# Mutations in an antibody Fv directed at a Hint domain-containing protein

The target was the Hedgehog/Intein (Hint) domain-containing protein of Pseudooceanicola marinus.

Target sequence: MHPEYAKSYPARNSSGARHAAVIPSDSTDLPVRPRALYVGTGGDLALRDAAGVVAIRRNVAAGTEIAFEAVRVMATGTTASDILAIW

Starting Fv, numbered sequentially along each chain: VH: QVQLQQSGPELVRPGVSVKISCKGSGYTFTDHLLHWVKQSHAKSLEWIGVFLPYNGSANYNQKFKGRATMTVDKSSSTAYMELARLTSEDSAIYYCARDDTDRRGASGLAYWGQGTSVTVSS VL: DIVLTQSPASLAVSLGQRATISCRASESLLLFGNNVLNWFQQKPGQPPKLLISAASNLESGVPARFIGSGSGTDFSLNIHPVEEDDTAMYFCQQSKKTPYTFGGGTKLEIK

This is the structural model for those sequences.
Amino acid sequence: MHPEYAKSYPARNSSGARHAAVIPSDSTDLPVRPRALYVGTGGDLALRDAAGVVAIRRNVAAGTEIAFEAVRVMATGTTASDILAIW
Amino acid sequence: QVQLQQSGPELVRPGVSVKISCKGSGYTFTDHLLHWVKQSHAKSLEWIGVFLPYNGSANYNQKFKGRATMTVDKSSSTAYMELARLTSEDSAIYYCARDDTDRRGASGLAYWGQGTSVTVSS
Amino acid sequence: DIVLTQSPASLAVSLGQRATISCRASESLLLFGNNVLNWFQQKPGQPPKLLISAASNLESGVPARFIGSGSGTDFSLNIHPVEEDDTAMYFCQQSKKTPYTFGGGTKLEIK
């Protein structure tokens, strides 16, 4: 577990939810399973789920919060940026 | 079971193009990244690029950008890699490969085609 | 580009002994606490076979005598005990940063 993400458990109340910047990767899972992803700069968002399926959310608007427990944010197929994982 | 079946050997002249196929079976072809890798006579391995069959998104090694083109026919679960303006340095074995989706943390290329030999000769 | 330097270029090891192959990366291969470094075995006339992912995760169906270790920039593949079937080329590969790159390979022979 990435040390930054490990600090988010178990002591926080609901208003203290954690987030961290996402670095898209074709080969590496997110260090924590997020409750949501925030997209700062709009574009396409390629996500891998727990079953290993990669699908693309096209034209995600800037400022969108996506309630999805992505396992990985793919580098290939993602044109959105300024992405935060929220957990 | 996941299988990647590639097209047969190619013998071509310098200056032409070659188009290699890679047919996937045993999985939903559009759900997973597909990589192309070159192996030269010196046994060295070079990554050509990665392609998402779902929508055609690709990342190319800059060394091959402008010469290599990766495409897909979704209805036949077949990917193609076309390499243009061939020289003798392009004589190699070309592989398609797919990652292992059972991984936690980080994944590697678990599934490989049998390879396609390309020989460029005068 | 991330350069992977393997050593030695070749080695000969007696049956039943230990073989050690090293791979050094020109920059850290850590991403989110994972080492994005893979090991492949390649026998003549065959495609590469994935042995180890994430520096130390043994692939399904690969014997436990293959042990990957290391972190950051320095990695090794240990084979103990070495068997006749282990005669092959071995490659490390990084998939942290494009272009994804391979080491130059190590030829292992059983003498």
């Amino acid at each position: 577990m990435h040390p930054e993400y490990a600090k988010s458990y178990p002591a926080r109340n609901s208003s203290g939810a954690r987030h961290a910047a996402v670095i898209p990767s074709d080969s590496t899972d997110l260090p924590v399973r997020p409750r949501a992803l925030y997209v700062g700069t709009g574009g396409d968002l390629a996500l891998r789920d727990a079953a290993g399926v990669v699908a693309i959310r096209r034209n995600v608007a800037a400022g969108t919060e996506i309630a999805f427990e992505a396992v990985r944010v793919m580098a290939t197929g993602t044109t959105a940026s300024d992405i935060l994982a929220i957990w | 079971q996941v299988q990647l079946q590639q097209s047969g050997p190619e013998l071509v002249r310098p200056g032409v193009s070659v188009k290699i196929s890679c047919k996937g079976s045993g999985y939903t072809f559009t759900d997973h990244l597909l990589h192309w890798v070159k192996q030269s006579h010196a046994k060295s391995l070079e990554w050509i690029g990665v392609f998402l069959p779902y929508n055609g998104s690709a990342n190319y090694n800059q060394k091959f950008k402008g010469r290599a083109t990766m495409t897909v026919d979704k209805s036949s679960s077949t990917a193609y890699m076309e390499l243009a303006r061939l020289t003798s340095e392009d004589s190699a074995i070309y592989y398609c490969a797919r990652d292992d989706t059972d991984r936690r943390g980080a994944s590697g290329l678990a599934y490989w085609g049998q390879g396609t030999s390309v020989t460029v000769s005068s | 580009d991330i350069v992977l330097t393997q050593s030695p270029a070749s080695l000969a090891v007696s049956l039943g002994q230990r073989a050690t192959i090293s791979c050094r990366a020109s920059e850290s291969l850590l991403l989110f606490g994972n080492n994005v470094l893979n090991w492949f075995q390649q026998k003549p006339g065959q495609p590469p076979k994935l042995l180890i992912s994430a520096a130390s995760n043994l692939e399904s169906g690969v014997p436990a005598r293959f042990i990957g270790s290391g972190s950051g920039t320095d990695f090794s593949l240990n084979i103990h005990p070495v068997e006749e079937d282990d005669t092959a080329m071995y490659f490390c590969q990084q998939s942290k940063k494009t272009p994804y790159t391979f080491g130059g390979g190590t030829k292992l022979e059983i003498k």

All structures and binding effects described here were predicted by computation, and none was measured.

1. With VL V36L, computed binding went up, and this became the working design. In CDR-L1, valine had only grazed target Ser27 and Thr28, whereas the longer leucine packed against Thr28, probably filling a gap. VH Gly105 and VL Asn34 also gained hydrogen bonds to that threonine, although VL Tyr100 lost one to target Asp26.

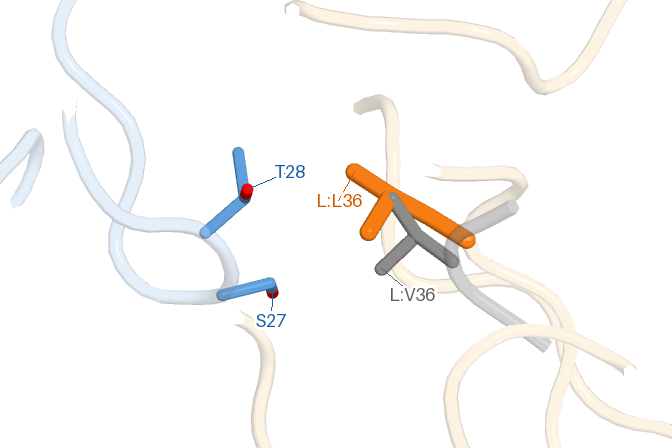
VL V36L beside target Ser27 and Thr28, with the old side chain gray, the new one orange and the target blue. Each close-up shows one of several predicted models, with close polar atoms joined by dashes; the description keeps to bonds found in a majority of the models.

2. VL L31P came out far behind the working design in the prediction. Leucine had rested against target Ile23 and Thr28, and the mutant could not be placed reliably. Proline may have removed that packing and distorted CDR-L1.

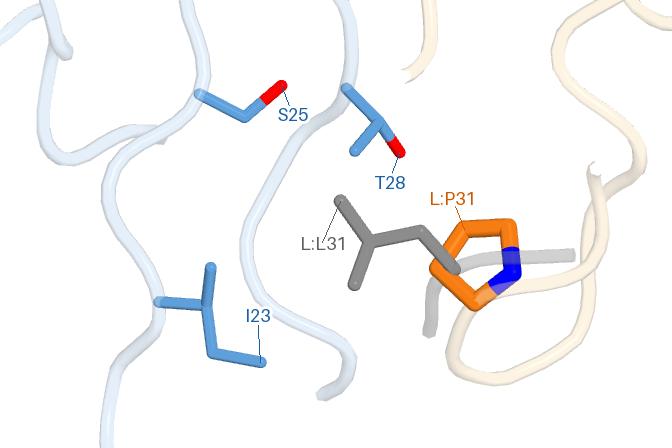
VL L31P laid onto the earlier design's pose, near target Ile23, Ser25 and Thr28.

3. VH D31T + VL F32H was more likely to bind, by the model, and was carried forward. Histidine kept phenylalanine's packing with target Ile23 and Pro31, and its polar ring added a hydrogen bond to the Asp29 backbone. VH position 31 lost its packing with target Val53, while VH Thr101 gained hydrogen bonds to target Arg48 and Arg72. Neither mutation could be credited separately.

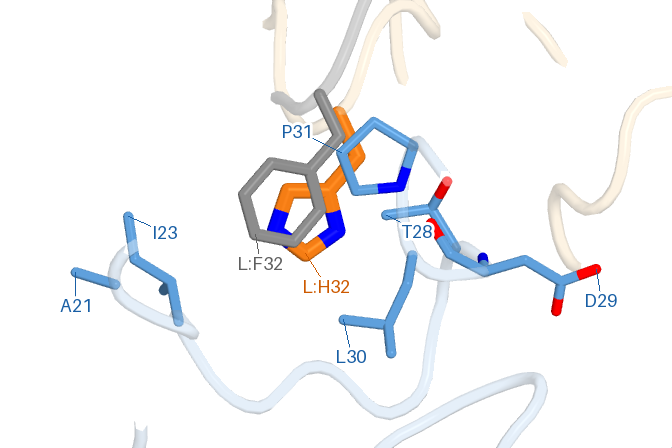
VL F32H among target Ile23, Thr28, Asp29 and Pro31.

4. Computed binding went down with VH V50S + VL L31F. Serine hydrogen-bonded to target Thr76, which valine had only brushed, and phenylalanine met target Ile23 and Thr28 as leucine had. VL Leu36, however, lost its packing with target Ser27. The larger ring may have disturbed CDR-L1, though either mutation could have been responsible.

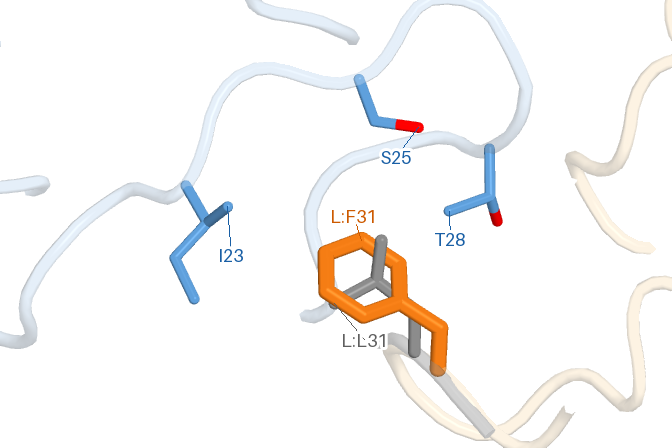
VL L31F beside target Ile23, Ser25 and Thr28.

5. VH T101D + VL L36K made binding far less likely in the model. No dependable complex emerged. The pair replaced the threonine bonded to target Arg48 and Arg72, and put a charge where leucine had fitted against target Ser27 and Thr28. Burying lysine there was plausibly costly, and offering the arginines an acid did not rescue the design.

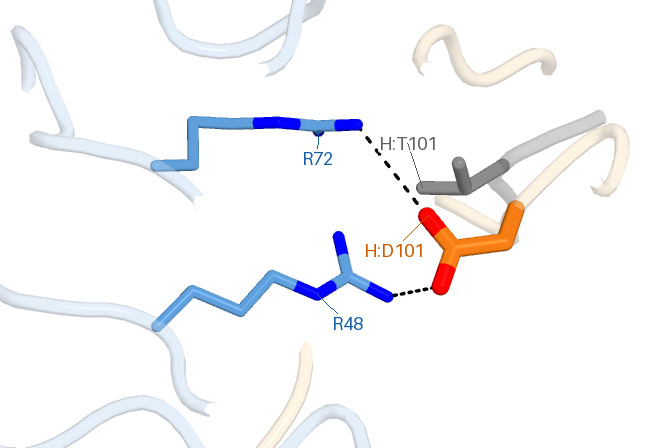
VH T101D with target Arg48 and Arg72.

6. The prediction placed VL H32W + VL Y100D behind the working design. Tryptophan spread across target Ile23 and Thr28 through Pro31 but lacked histidine's bond to the Asp29 backbone. Aspartate lost tyrosine's hydrogen bond to target Ser27 and found no lasting partner. Broader packing apparently did not offset the pair's costs.

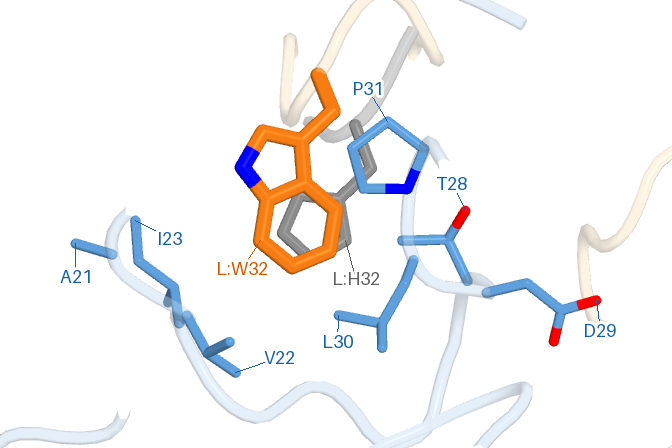
VL H32W near target Ile23 and the stretch from Thr28 to Pro31.

7. VH D99E + VL Y100N sent computed binding sharply down. VH Asp99 had lightly touched target Asp26 and Arg72, and VL Tyr100 had hydrogen-bonded to target Ser27. The mutant had no trustworthy binding orientation, so its contacts offered no explanation.

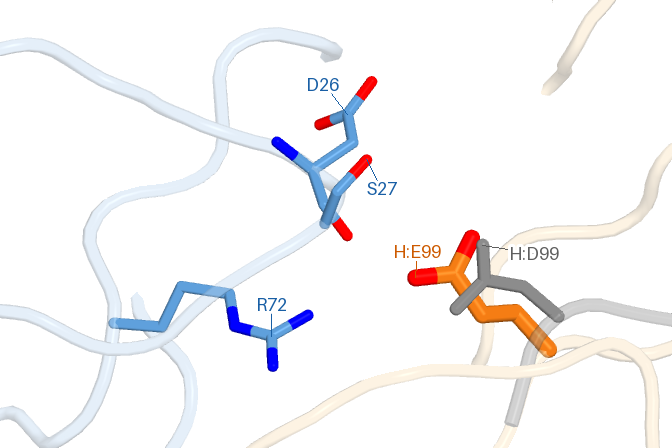
VH D99E with target Asp26, Ser27 and Arg72.

8. VH V50A + VH S107A left computed binding about the same. Position 50 remained marginal to the interface. Alanine at 107 gave up serine's hydrogen bond to target Arg72 but retained the packing and backbone pairing with target Ser27, suggesting that the hydroxyl was dispensable.

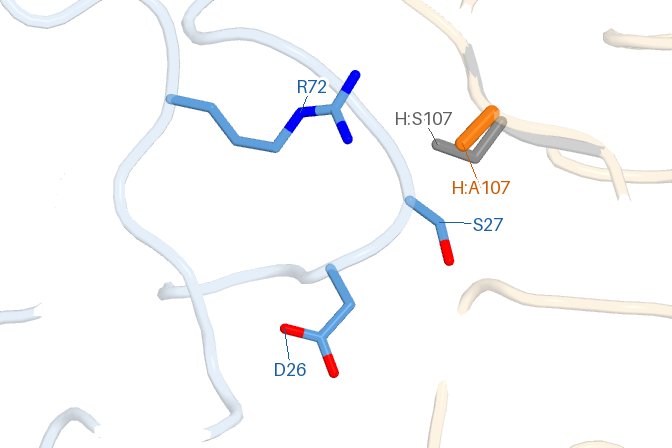
VH S107A beside target Asp26, Ser27 and Arg72.

9. VH F51G + VH T101R came out roughly level in the prediction. Neither residue at 51 consistently reached the target. Arginine at 101 exchanged threonine's hydrogen bonds for a salt bridge with target Asp29, but lay close to the like charge of target Arg72. These effects may have cancelled.

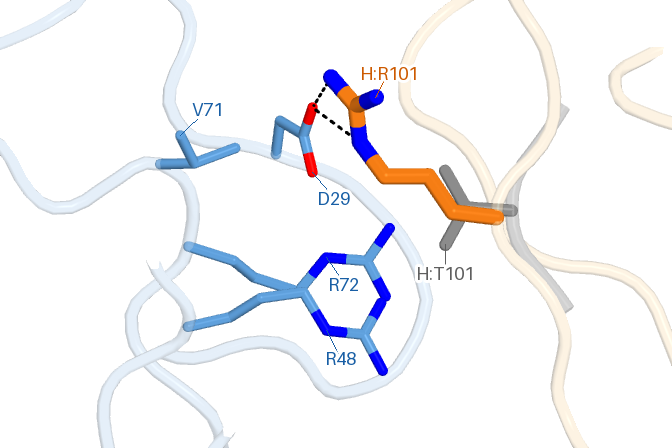
VH T101R among target Asp29, Arg48 and Arg72.

10. VH A106S alone made little difference to computed binding. Serine packed against target Thr28, which alanine had merely skimmed, and VH Asp99 gained a salt bridge with target Arg48. In an apparently even trade, VH Thr101 and Gly105 lost their hydrogen bonds to the target's arginines.

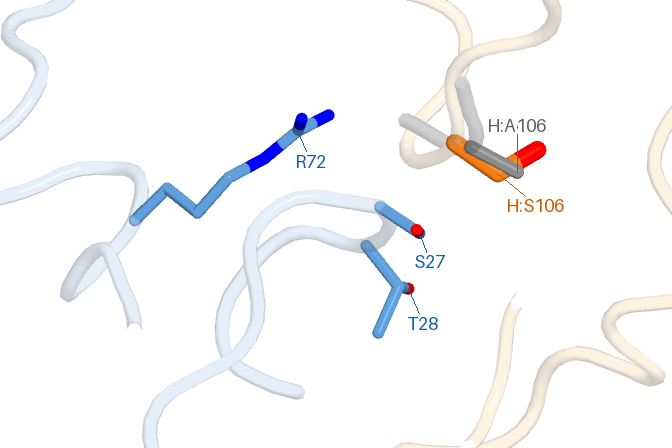
VH A106S near target Ser27, Thr28 and Arg72.

11. VH N55V + VL Y100N came out ahead in the prediction and became the working design. In CDR-H2, valine extended asparagine's contact with target Ile56 to Ala55, and neighbouring VH Tyr54 settled against target Val53, although VH Leu33 and Leu52 lost some earlier contacts. A nonpolar side chain plausibly suited this hydrophobic strand, but its effect was not isolated. VL Asn100 lost the bond to target Ser27; that it was tolerated here pointed towards VH D99E as the liability in design 7.

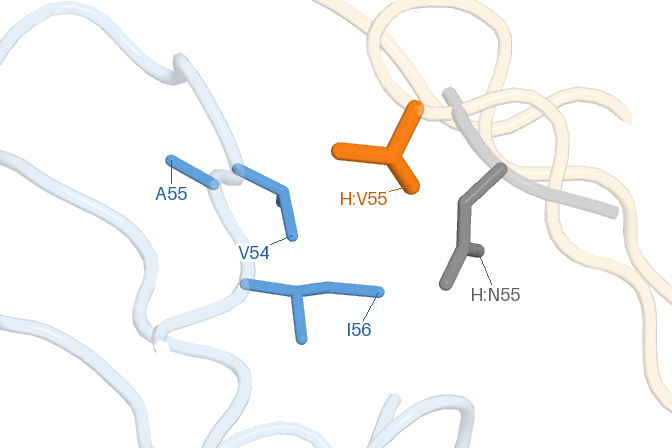
VH N55V beside target Val54, Ala55 and Ile56.

12. By the model, VL H32I was about as likely to bind as the new working design. Isoleucine kept the packing with target Thr28 and Pro31 but lost histidine's contacts with Ile23, which by then included a bond to its backbone. VH Tyr54 and Gly105 gained contacts elsewhere. Histidine's hydrogen bond thus seemed replaceable.

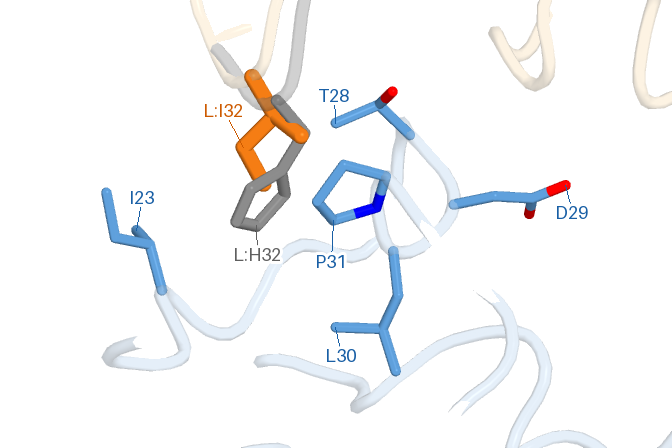
VL H32I with target Ile23, Thr28 and Pro31.

13. VL N34Y lowered computed binding. Asparagine had hydrogen-bonded to target Thr28, whereas tyrosine only leaned against it, and VL His32 lost its packing with target Ile23. Despite new hydrogen bonds elsewhere, the small amide seemed the better match for this polar spot.

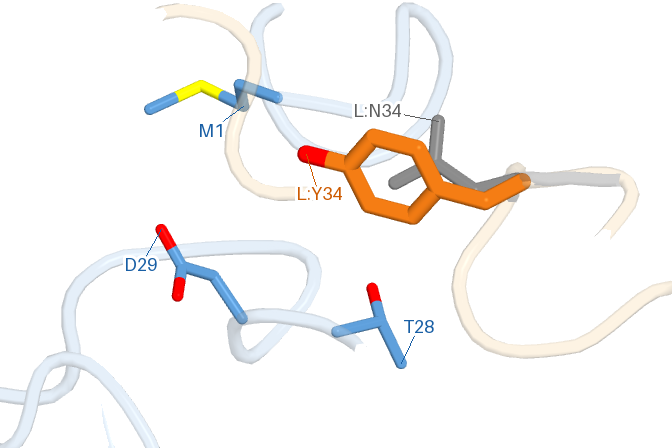
VL N34Y near target Met1, Thr28 and Asp29.

14. VH A106S + VH S107D fell behind in the prediction. Aspartate preserved the backbone pairing with target Ser27 and formed salt bridges with target Arg48 and Arg72, while VH Ser106 also bonded to the Ser27 backbone. However, VH Thr101 lost its bond to Arg48, and CDR-H2 lost packing with target Val53 and Thr76. Since A106S had earlier been neutral, aspartate was the likelier cause, perhaps costing more to bury than its salt bridges repaid.

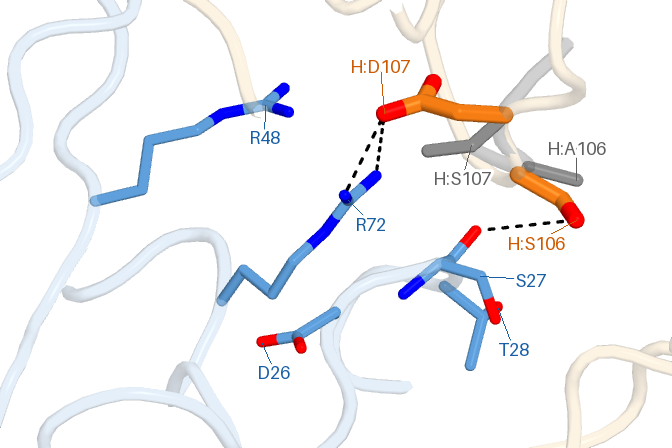
VH A106S + VH S107D among target Ser27, Thr28, Arg48 and Arg72.

15. With VH A106S + VL L36V, computed binding went down steeply. Serine, like alanine, made only glancing contacts. The restored valine lost leucine's packing with target Ser27 and Thr28, and CDR-H2 contacts loosened too. Together with designs 1 and 10, this implicated the shorter side chain at VL position 36.

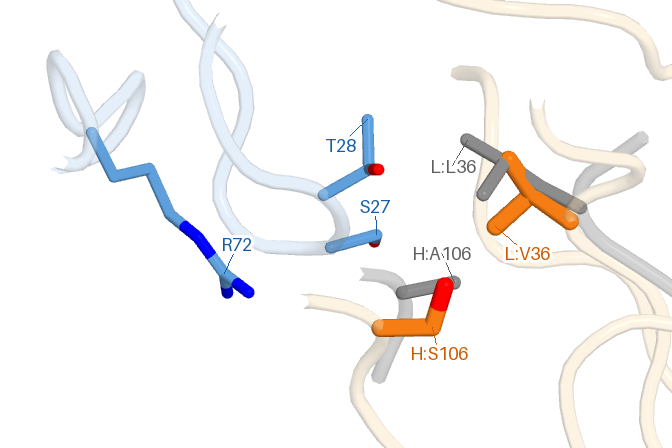
VH A106S + VL L36V beside target Ser27, Thr28 and Arg72.

16. VH S107R was far less likely to bind, according to the model. Serine's hydrogen bonds to target Ser27 and Arg72 disappeared, including the backbone pairing, and arginine only brushed Ser27. A long, positive side chain near Arg72 probably pushed CDR-H3 out of position.

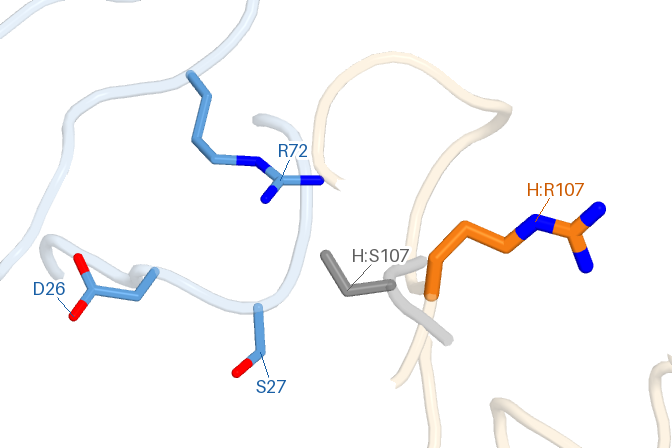
VH S107R with target Asp26, Ser27 and Arg72.

Design 11 was the best overall, carrying VH D31T + N55V and VL F32H + V36L + Y100N. It came out far ahead of the starting Fv in the prediction, with a confidently modelled interface.

Final sequence: VH: QVQLQQSGPELVRPGVSVKISCKGSGYTFTTHLLHWVKQSHAKSLEWIGVFLPYVGSANYNQKFKGRATMTVDKSSSTAYMELARLTSEDSAIYYCARDDTDRRGASGLAYWGQGTSVTVSS VL: DIVLTQSPASLAVSLGQRATISCRASESLLLHGNNLLNWFQQKPGQPPKLLISAASNLESGVPARFIGSGSGTDFSLNIHPVEEDDTAMYFCQQSKKTPNTFGGGTKLEIK

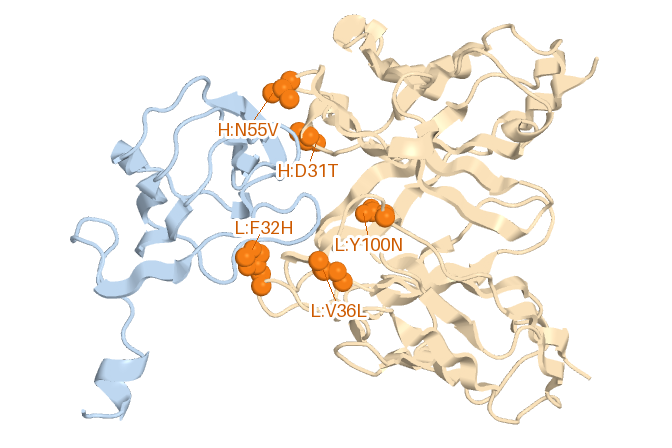
The final complex, with the target pale blue, the binder pale orange and side chains that differ from the start as orange spheres.

The predictions favored a binder that closely enclosed the target loop from Ile23 to Pro31. In CDR-L1, this meant leucines at VL positions 31 and 36, a small hydrogen-bonding asparagine at 34, and histidine or isoleucine at 32. In CDR-H3, they favored serine or alanine at VH position 107, its backbone paired with target Ser27, while VH Gly105 paired with target Asp29. Nonpolar packing from VH Tyr54 and Val55 along the target strand from Val53 to Ile56 extended the site, although the valine's benefit was seen only in a double mutant.

The predictions disfavored proline at VL position 31, tyrosine at VL 34, a shorter side chain at VL 36 and arginine at VH 107. On the weaker evidence of paired mutations, they also disfavored lysine at VL 36, glutamate at VH 99, and aspartate at VH 101 or 107, despite the nearby target arginines. Close fit by mostly uncharged side chains was predicted to serve this target better than added charge.